Q: What chemical problem does this site pose?

A: The target is a bacterial protein containing an RNA polymerase sigma factor 70 region 4 type 2 domain. Its largely helical site mixes aliphatic and aromatic side chains with charged ones, so a binder must cover greasy surface while accommodating polar groups. All structures and outcomes here are model predictions, plausible but unconfirmed by experiment.

Q: The target sequence is: MSDLTVHRTSSDIAGRVTLGLTMIDSRKAAIIRDRYWRERTWPIIAKERHCSVTTAVKRFKQGMDDLRRAILLVEGRLPL

The starting design, a 94-residue minibinder, is: SEILRQIEQVLPEKEAKELAKEILEALKKMSPKTRKTIRSQVRTIAEFGKKSPKFKKMAQAGFAELQEEVRLLTSGKISQKGVDNFFDATAELV

Here is the predicted structure of the unmutated complex.
């Protein structure tokens, strides 16, 4: 199937993701790491970041959207 | 040695040797999947940094980020599974 010849694995994009994390707001990057790498719950993230759970989730979603755009920039699919 | 050669394209020789040594030692303690991911990160960041002086500075920041990931993994502050899950999630993002 065509999907098997052109698909993104974690190893295929990890370097671009790493570059992308350096390009977004550091506070948003920190929340992304808290959620995925440190596997923090939303209440713990909110407490550590001194904000509401609603705000923490919003900043995470904004951070993930920012990260997506940063990866596209690294790939040359958006202007720098 | 391949890791060192790649990092030297972006970082000064002394810094590249120190980072390569740290990464190579860390890889000995990692799963095959995580080793493949880290080797891919090194290659991709190095290749990106070769494109221009502007991209070289960005790649230097990328290697600093990778060094932090490696240090968190080796200290046990984050898990290989957690890092793998993150990159799996971001693969679906794009």
């Amino acid at each position: 199937m065509s999907d098997l010849t052109v698909h993104r694995t974690s190893s295929d994009i990890a370097g671009r993701v790493t570059l992308g994390l350096t390009m977004i707001d550091s506070r948003k990057a920190a929340i992304i790491r808290d959620r995925y790498w440190r596997e923090r719950t939303w209440p713990i993230i909110a407490k550590e970041r001194h904000c509401s759970v609603t705000t923490a989730v919003k900043r995470f979603k904004q951070g993930m959207d920012d990260l997506r755009r940063a990866i596209l920039l690294v790939e040359g699919r958006l202007p720098l | 040695s391949e890791i060192l050669r790649q990092i030297e394209q972006v970082l000064p020789e002394k810094e590249a040797k120190e980072l390569a040594k740290e990464i190579l030692e860390a890889l000995k303690k990692m799963s095959p999947k995580t080793r493949k991911t880290i080797r891919s990160q090194v290659r991709t960041i190095a290749e990106f940094g070769k494109k221009s002086p502007k991209f070289k500075k960005m790649a230097q920041a990328g290697f600093a980020e990778l060094q932090e990931e490696v240090r968190l993994l080796t200290s046990g502050k984050i898990s290989q599974k957690g890092v793998d899950n993150f990159f799996d999630a971001t693969a679906e993002l794009v």

What does Phe87 to His, in the binder's fifth helix, do?

A: Predicted binding is essentially unchanged. Histidine lies against the target's Ser10, Ala14 and Val17 just as phenylalanine does, so a more polar ring seems acceptable. The starting design remains the current lead.

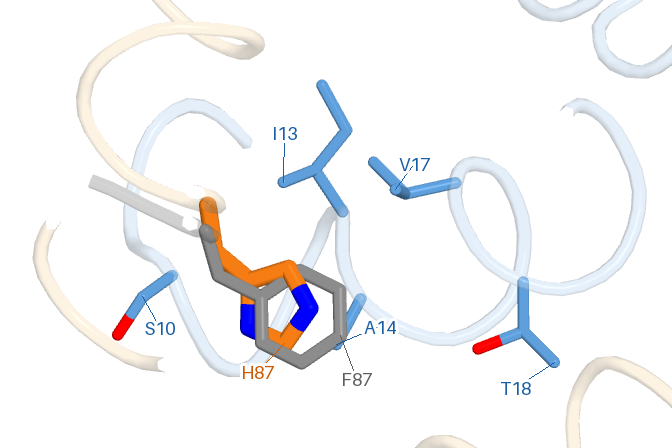
Phe87 to His near the target's Ser10, Ala14 and Val17, with the old side chain gray, the new one orange and target residues blue. Dashes in these pictures mark polar contacts in a single prediction; the discussion ignores those that don't recur across predictions.

Q: And Phe87 to Leu?

A: Predicted affinity again holds steady. Leucine covers the same target residues, suggesting that this patch does not require a ring. Phe87 stays.

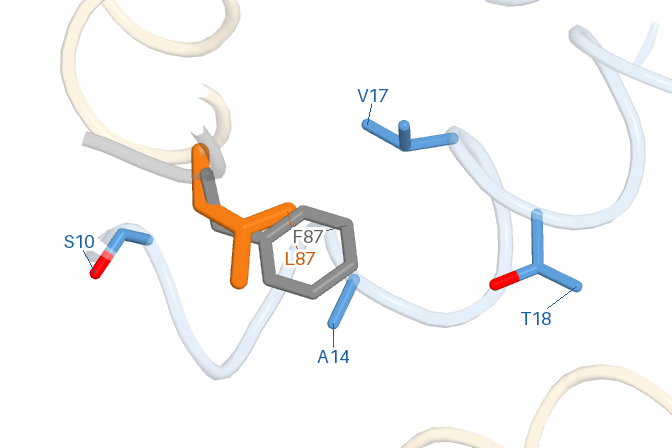
Phe87 to Leu beside the target's Ser10, Ala14 and Val17.

Q: What about Leu93 to Ile, at the end of that helix?

A: It is predicted to bind about equally well and is not kept. Leucine rests against the target's Met64 and Arg68, with a backbone hydrogen bond to the latter. Isoleucine retains only the packing against Arg68, apparently without penalty.

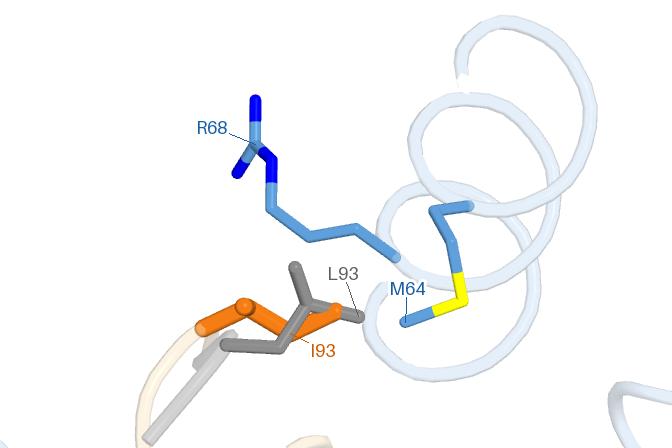
Leu93 to Ile with the target's Met64 and Arg68.

Q: How does Glu69 to Asn, in the binder's fourth helix, fare?

A: Predicted binding is much the same, so Glu69 stays. Glutamate lies against the target's Trp37, which the shorter, neutral asparagine only grazes. The binder's Val83 also loses contact with that ring.

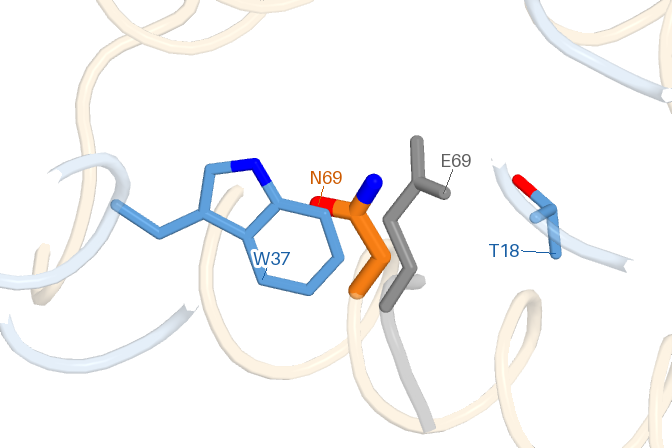
Glu69 to Asn near the target's Thr18 and Trp37.

Q: What happens with Gly82 to Ala, in the fifth helix?

A: Predicted binding is stronger, and this becomes the current lead. Both residues only brush the target's Tyr36, Trp37 and Glu39, so the contacts do not explain the gain. Alanine favors a helix more than glycine does and may steady this segment.

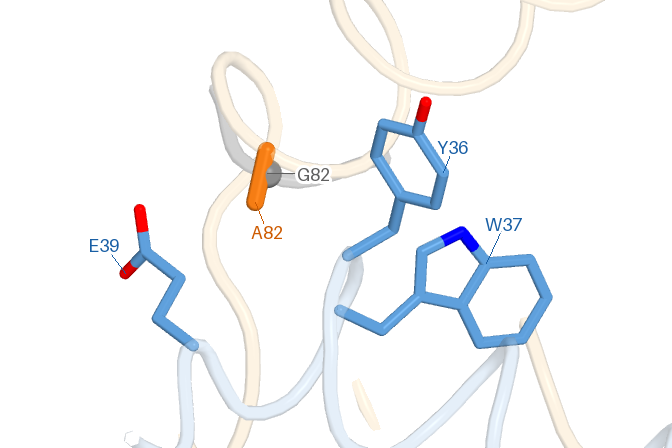
Gly82 to Ala beside the target's Tyr36, Trp37 and Glu39.

Q: And Leu93 to Ala on that lead?

A: The substitution is expected to hurt and is dropped. Alanine loses the target's Met64 and scarcely reaches Arg68, while the binder's Val94 trades the target's Leu72 for Arg68. Since isoleucine gives up Met64 harmlessly, the likelier need is enough hydrocarbon to lie along Arg68.

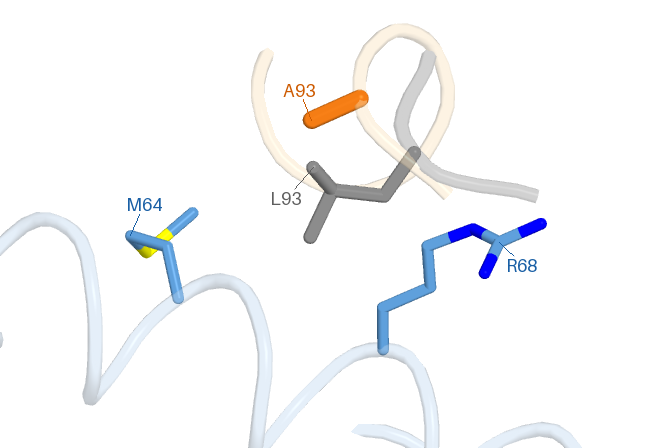
Leu93 to Ala with the target's Met64 and Arg68.

Q: What does Val94 to Ile do at the binder's tail?

A: Predicted affinity is about level, so valine stays. Valine touches the target's Ile13, Ile71 and Leu72. Isoleucine, though larger, keeps Ile71 and Leu72 but loses Ile13.

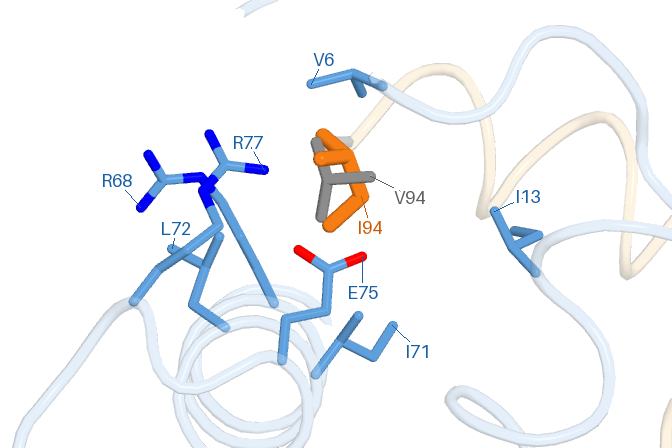
Val94 to Ile among the target's Ile13, Ile71 and Leu72.

Q: How about Ile78 to Phe, in the loop before the binder's fifth helix?

A: Predicted affinity falls sharply, and isoleucine is retained. It sits against the target's Trp37, whereas phenylalanine reaches both Trp37 and Arg38. That added contact does not explain the loss; perhaps the rigid ring fits poorly where a compact, branched side chain settles easily.

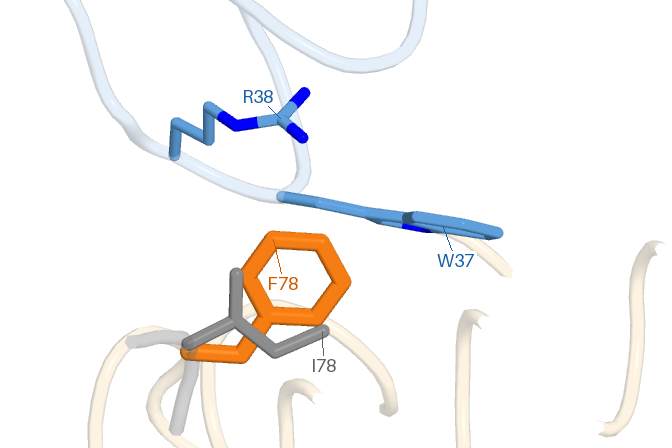
Ile78 to Phe beside the target's Trp37 and Arg38.

Q: What comes of Glu69 to Gln?

A: The design is predicted to bind more tightly and becomes the current lead, with Ala82 carried along. Glutamine keeps glutamate's contact with the target's Trp37, and the binder's Ser40 now nestles against the target's Ser11. Asparagine also removes the charge but brings no gain, so the benefit may require both neutrality and enough length to reach the ring.

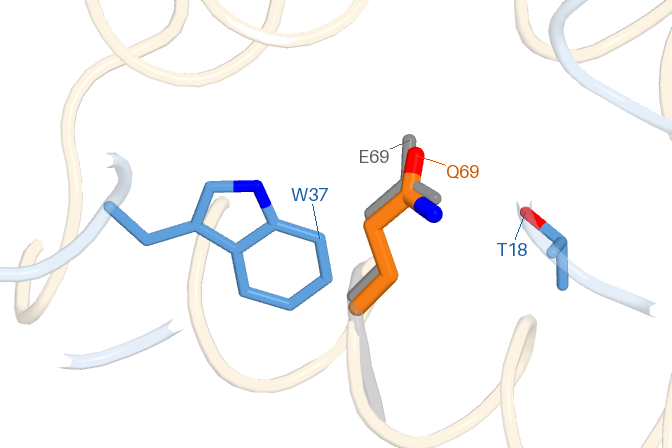
Glu69 to Gln near the target's Thr18 and Trp37.

Q: And Ala82 to Leu?

A: Predicted binding is weaker, so Ala82 stays. In the current lead, alanine sits against the target's Trp37 and Glu39. Leucine touches the same residues, while the binder's Leu93 slips off the target's Met64. Alanine outperforms both glycine and leucine, which suggests a helical position with little spare room.

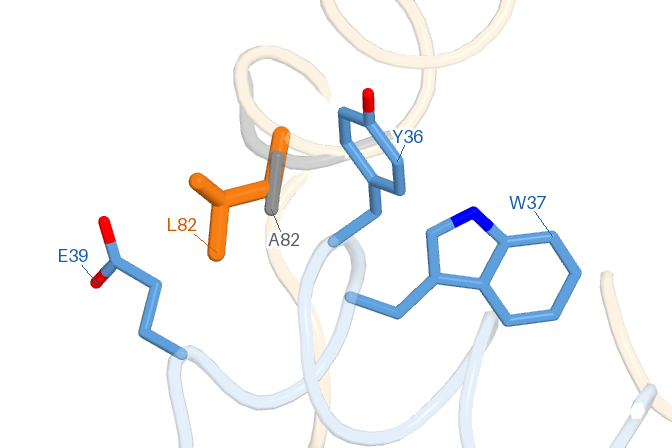
Ala82 to Leu with the target's Tyr36, Trp37 and Glu39.

Q: What about Thr44 to Phe, in the binder's third helix?

A: It is expected neither to help nor to hurt, and is not adopted. Threonine rests on the target's Gly15, and phenylalanine extends to Arg16, Leu19 and Val74 as well. There seems to be room for a ring, but wider coverage earns nothing.

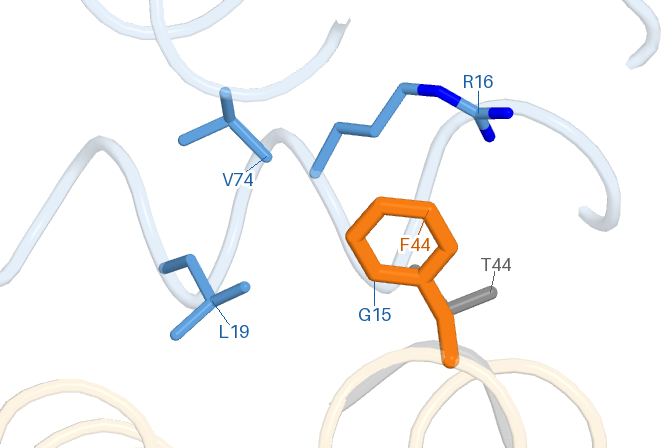
Thr44 to Phe near the target's Gly15, Arg16, Leu19 and Val74.

Q: Does Ser75 to Glu, in the binder's fourth helix, matter?

A: Predicted affinity hardly moves, and serine stays. Neither residue makes lasting contact with the target, so the new negative charge has no evident partner.

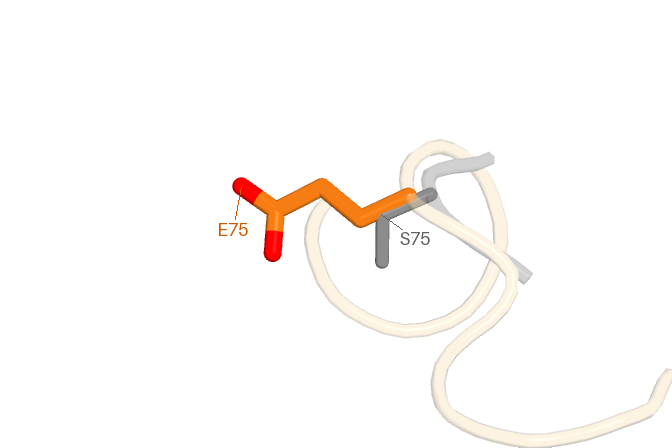
Ser75 to Glu, with no target residue close enough to draw.

Q: And Glu13 to Lys, in the binder's second helix?

A: This round also leaves predicted binding as it is. The position lies off the interface with either side chain, which probably explains why reversing its charge is tolerated. Glu13 stays.

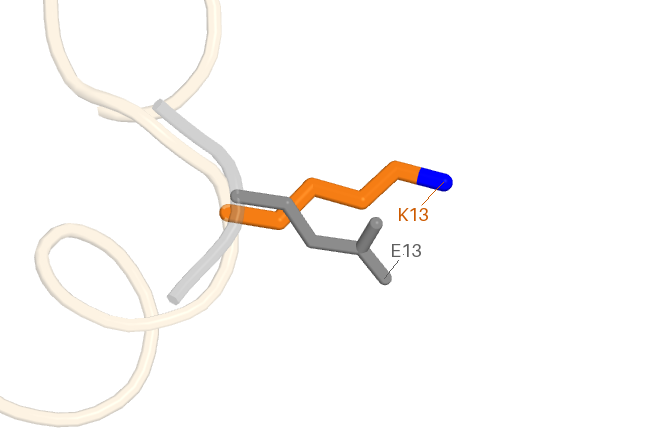
Glu13 to Lys, with no target residue near enough to show.

Q: What does Lys51 to His do in the third helix?

A: The variant is predicted to bind about as well and is set aside. Lysine skims the target's Val74, while histidine hydrogen-bonds to the backbone of its Arg77. The binder's Thr44 and Phe48 pick up the target's Leu78, and its Phe55 meets Arg77, but its Ser40 loses packing against Ser11. The rearrangement brings no net advantage.

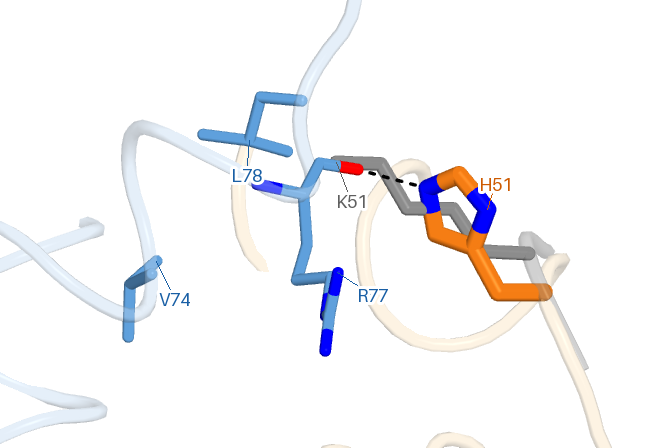
Lys51 to His beside the target's Val74, Arg77 and Leu78.

Q: How does Gln41 to His, in the same helix, fare?

A: It is predicted to bind much worse, so glutamine stays. Gln41 lies over the target's Ala14 and Gly15 and hydrogen-bonds to Thr18. Histidine keeps all this, presses against Thr18 and bonds to the Ala14 backbone, while the binder's Gln69 also bonds to Thr18. These contacts do not account for the drop. Possibly a stiff ring is strained where a flexible amide fits close to the target helix.

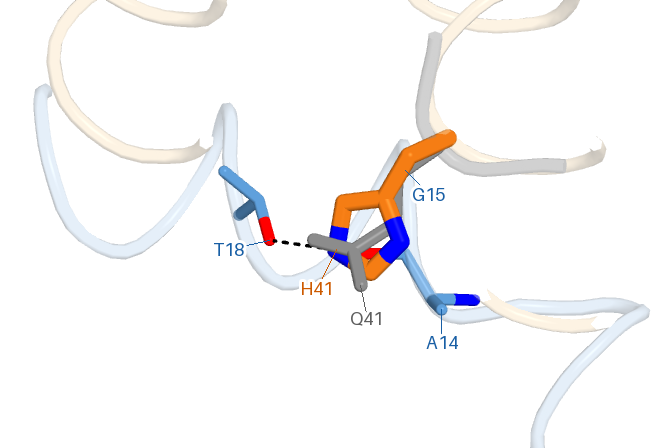
Gln41 to His with the target's Ala14, Gly15 and Thr18.

Q: What about Phe55 to Trp, in the fourth helix?

A: Predicted binding shows no real change, and Phe55 is kept. Phenylalanine leans on the target's terminal Leu80, whereas tryptophan finds no consistent partner. That peripheral contact appears dispensable.

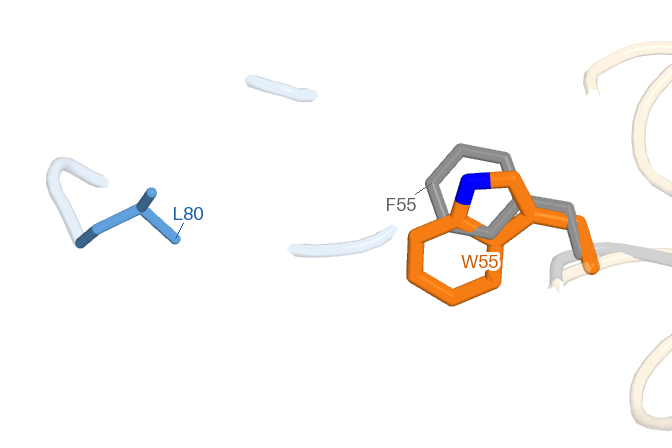
Phe55 to Trp near the target's Leu80.

Q: And Ser40 to Gly, in the third helix?

A: Predicted affinity stays about the same, and the current lead stands. Serine sits against the target's Ser11 and hydrogen-bonds to its backbone; glycine is left with a glancing touch. The bond apparently adds little, perhaps because water can take its place.

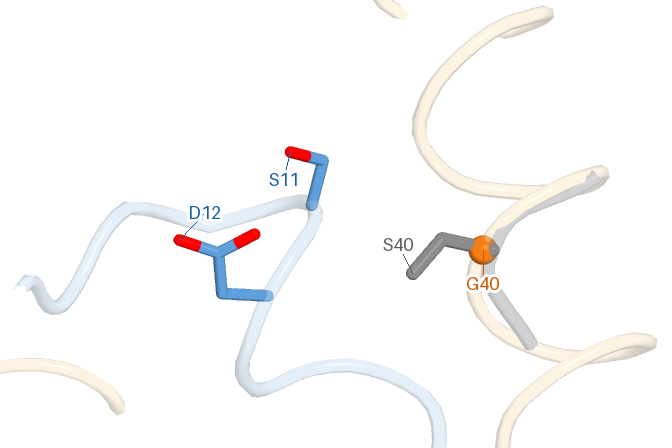
Ser40 to Gly beside the target's Ser11 and Asp12.

Q: What happens with Val94 to Gln?

A: The substitution is expected to make little difference and is not carried forward. Glutamine exchanges valine's contacts with the target's Ile71 and Leu72 for Ile13, and the binder's Leu93 leaves the target's Met64. The tail seems to accept polar and nonpolar side chains alike.

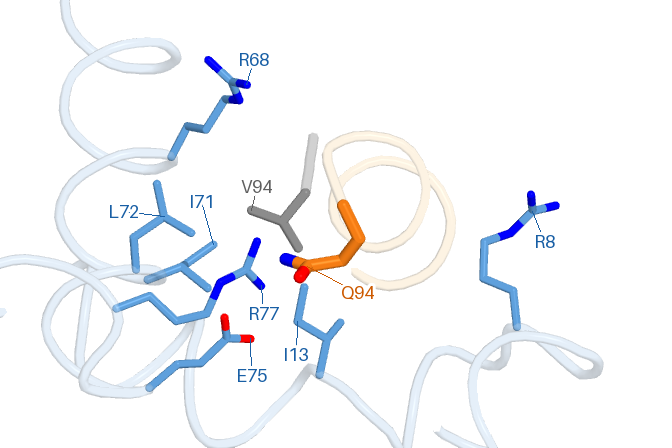
Val94 to Gln among the target's Ile13, Ile71 and Leu72.

Q: Which design is best overall?

A: The one combining Gly82 to Ala with Glu69 to Gln. It is predicted to bind far better than the start, and its interface is modelled with confidence.

Its sequence is: SEILRQIEQVLPEKEAKELAKEILEALKKMSPKTRKTIRSQVRTIAEFGKKSPKFKKMAQAGFAELQEQVRLLTSGKISQKAVDNFFDATAELV

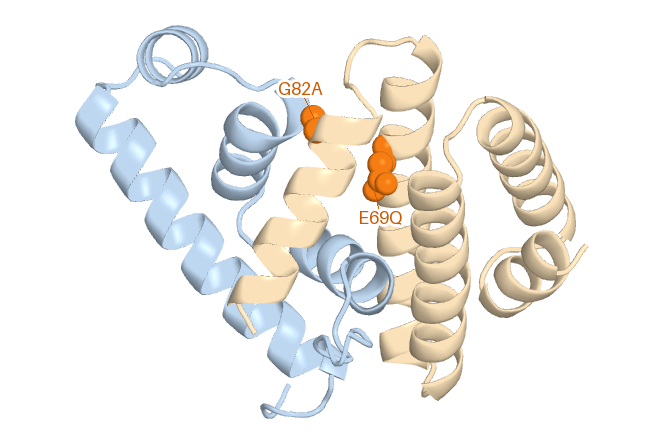
The final complex, with the target pale blue, the binder pale orange and the changed side chains, Gln69 and Ala82, as orange spheres.

Q: What does this target want from a binder?

A: The predictions favor a close fit around the target's Trp37: neutral glutamine at binder position 69, compact isoleucine at 78 and small, helix-forming alanine at 82. They also favor the binder's Gln41 bonding to the target's Thr18, and leucine or isoleucine at binder position 93 against Arg68.

In the model, the binder's Phe86 nestles among the target's Val17, Leu21, Ile32, Tyr36 and Trp37. Its Ile45 and Phe48 cover the target's Leu19, and its Glu65 forms a salt bridge with the target's Arg33. These look central, but no round tests them.

Binder positions 40, 44, 51, 55, 87 and 94 tolerate the substitutions tried. The predictions argue against histidine at 41, phenylalanine at 78, leucine at 82 and alanine at 93, and against assuming that extra contacts mean a better design.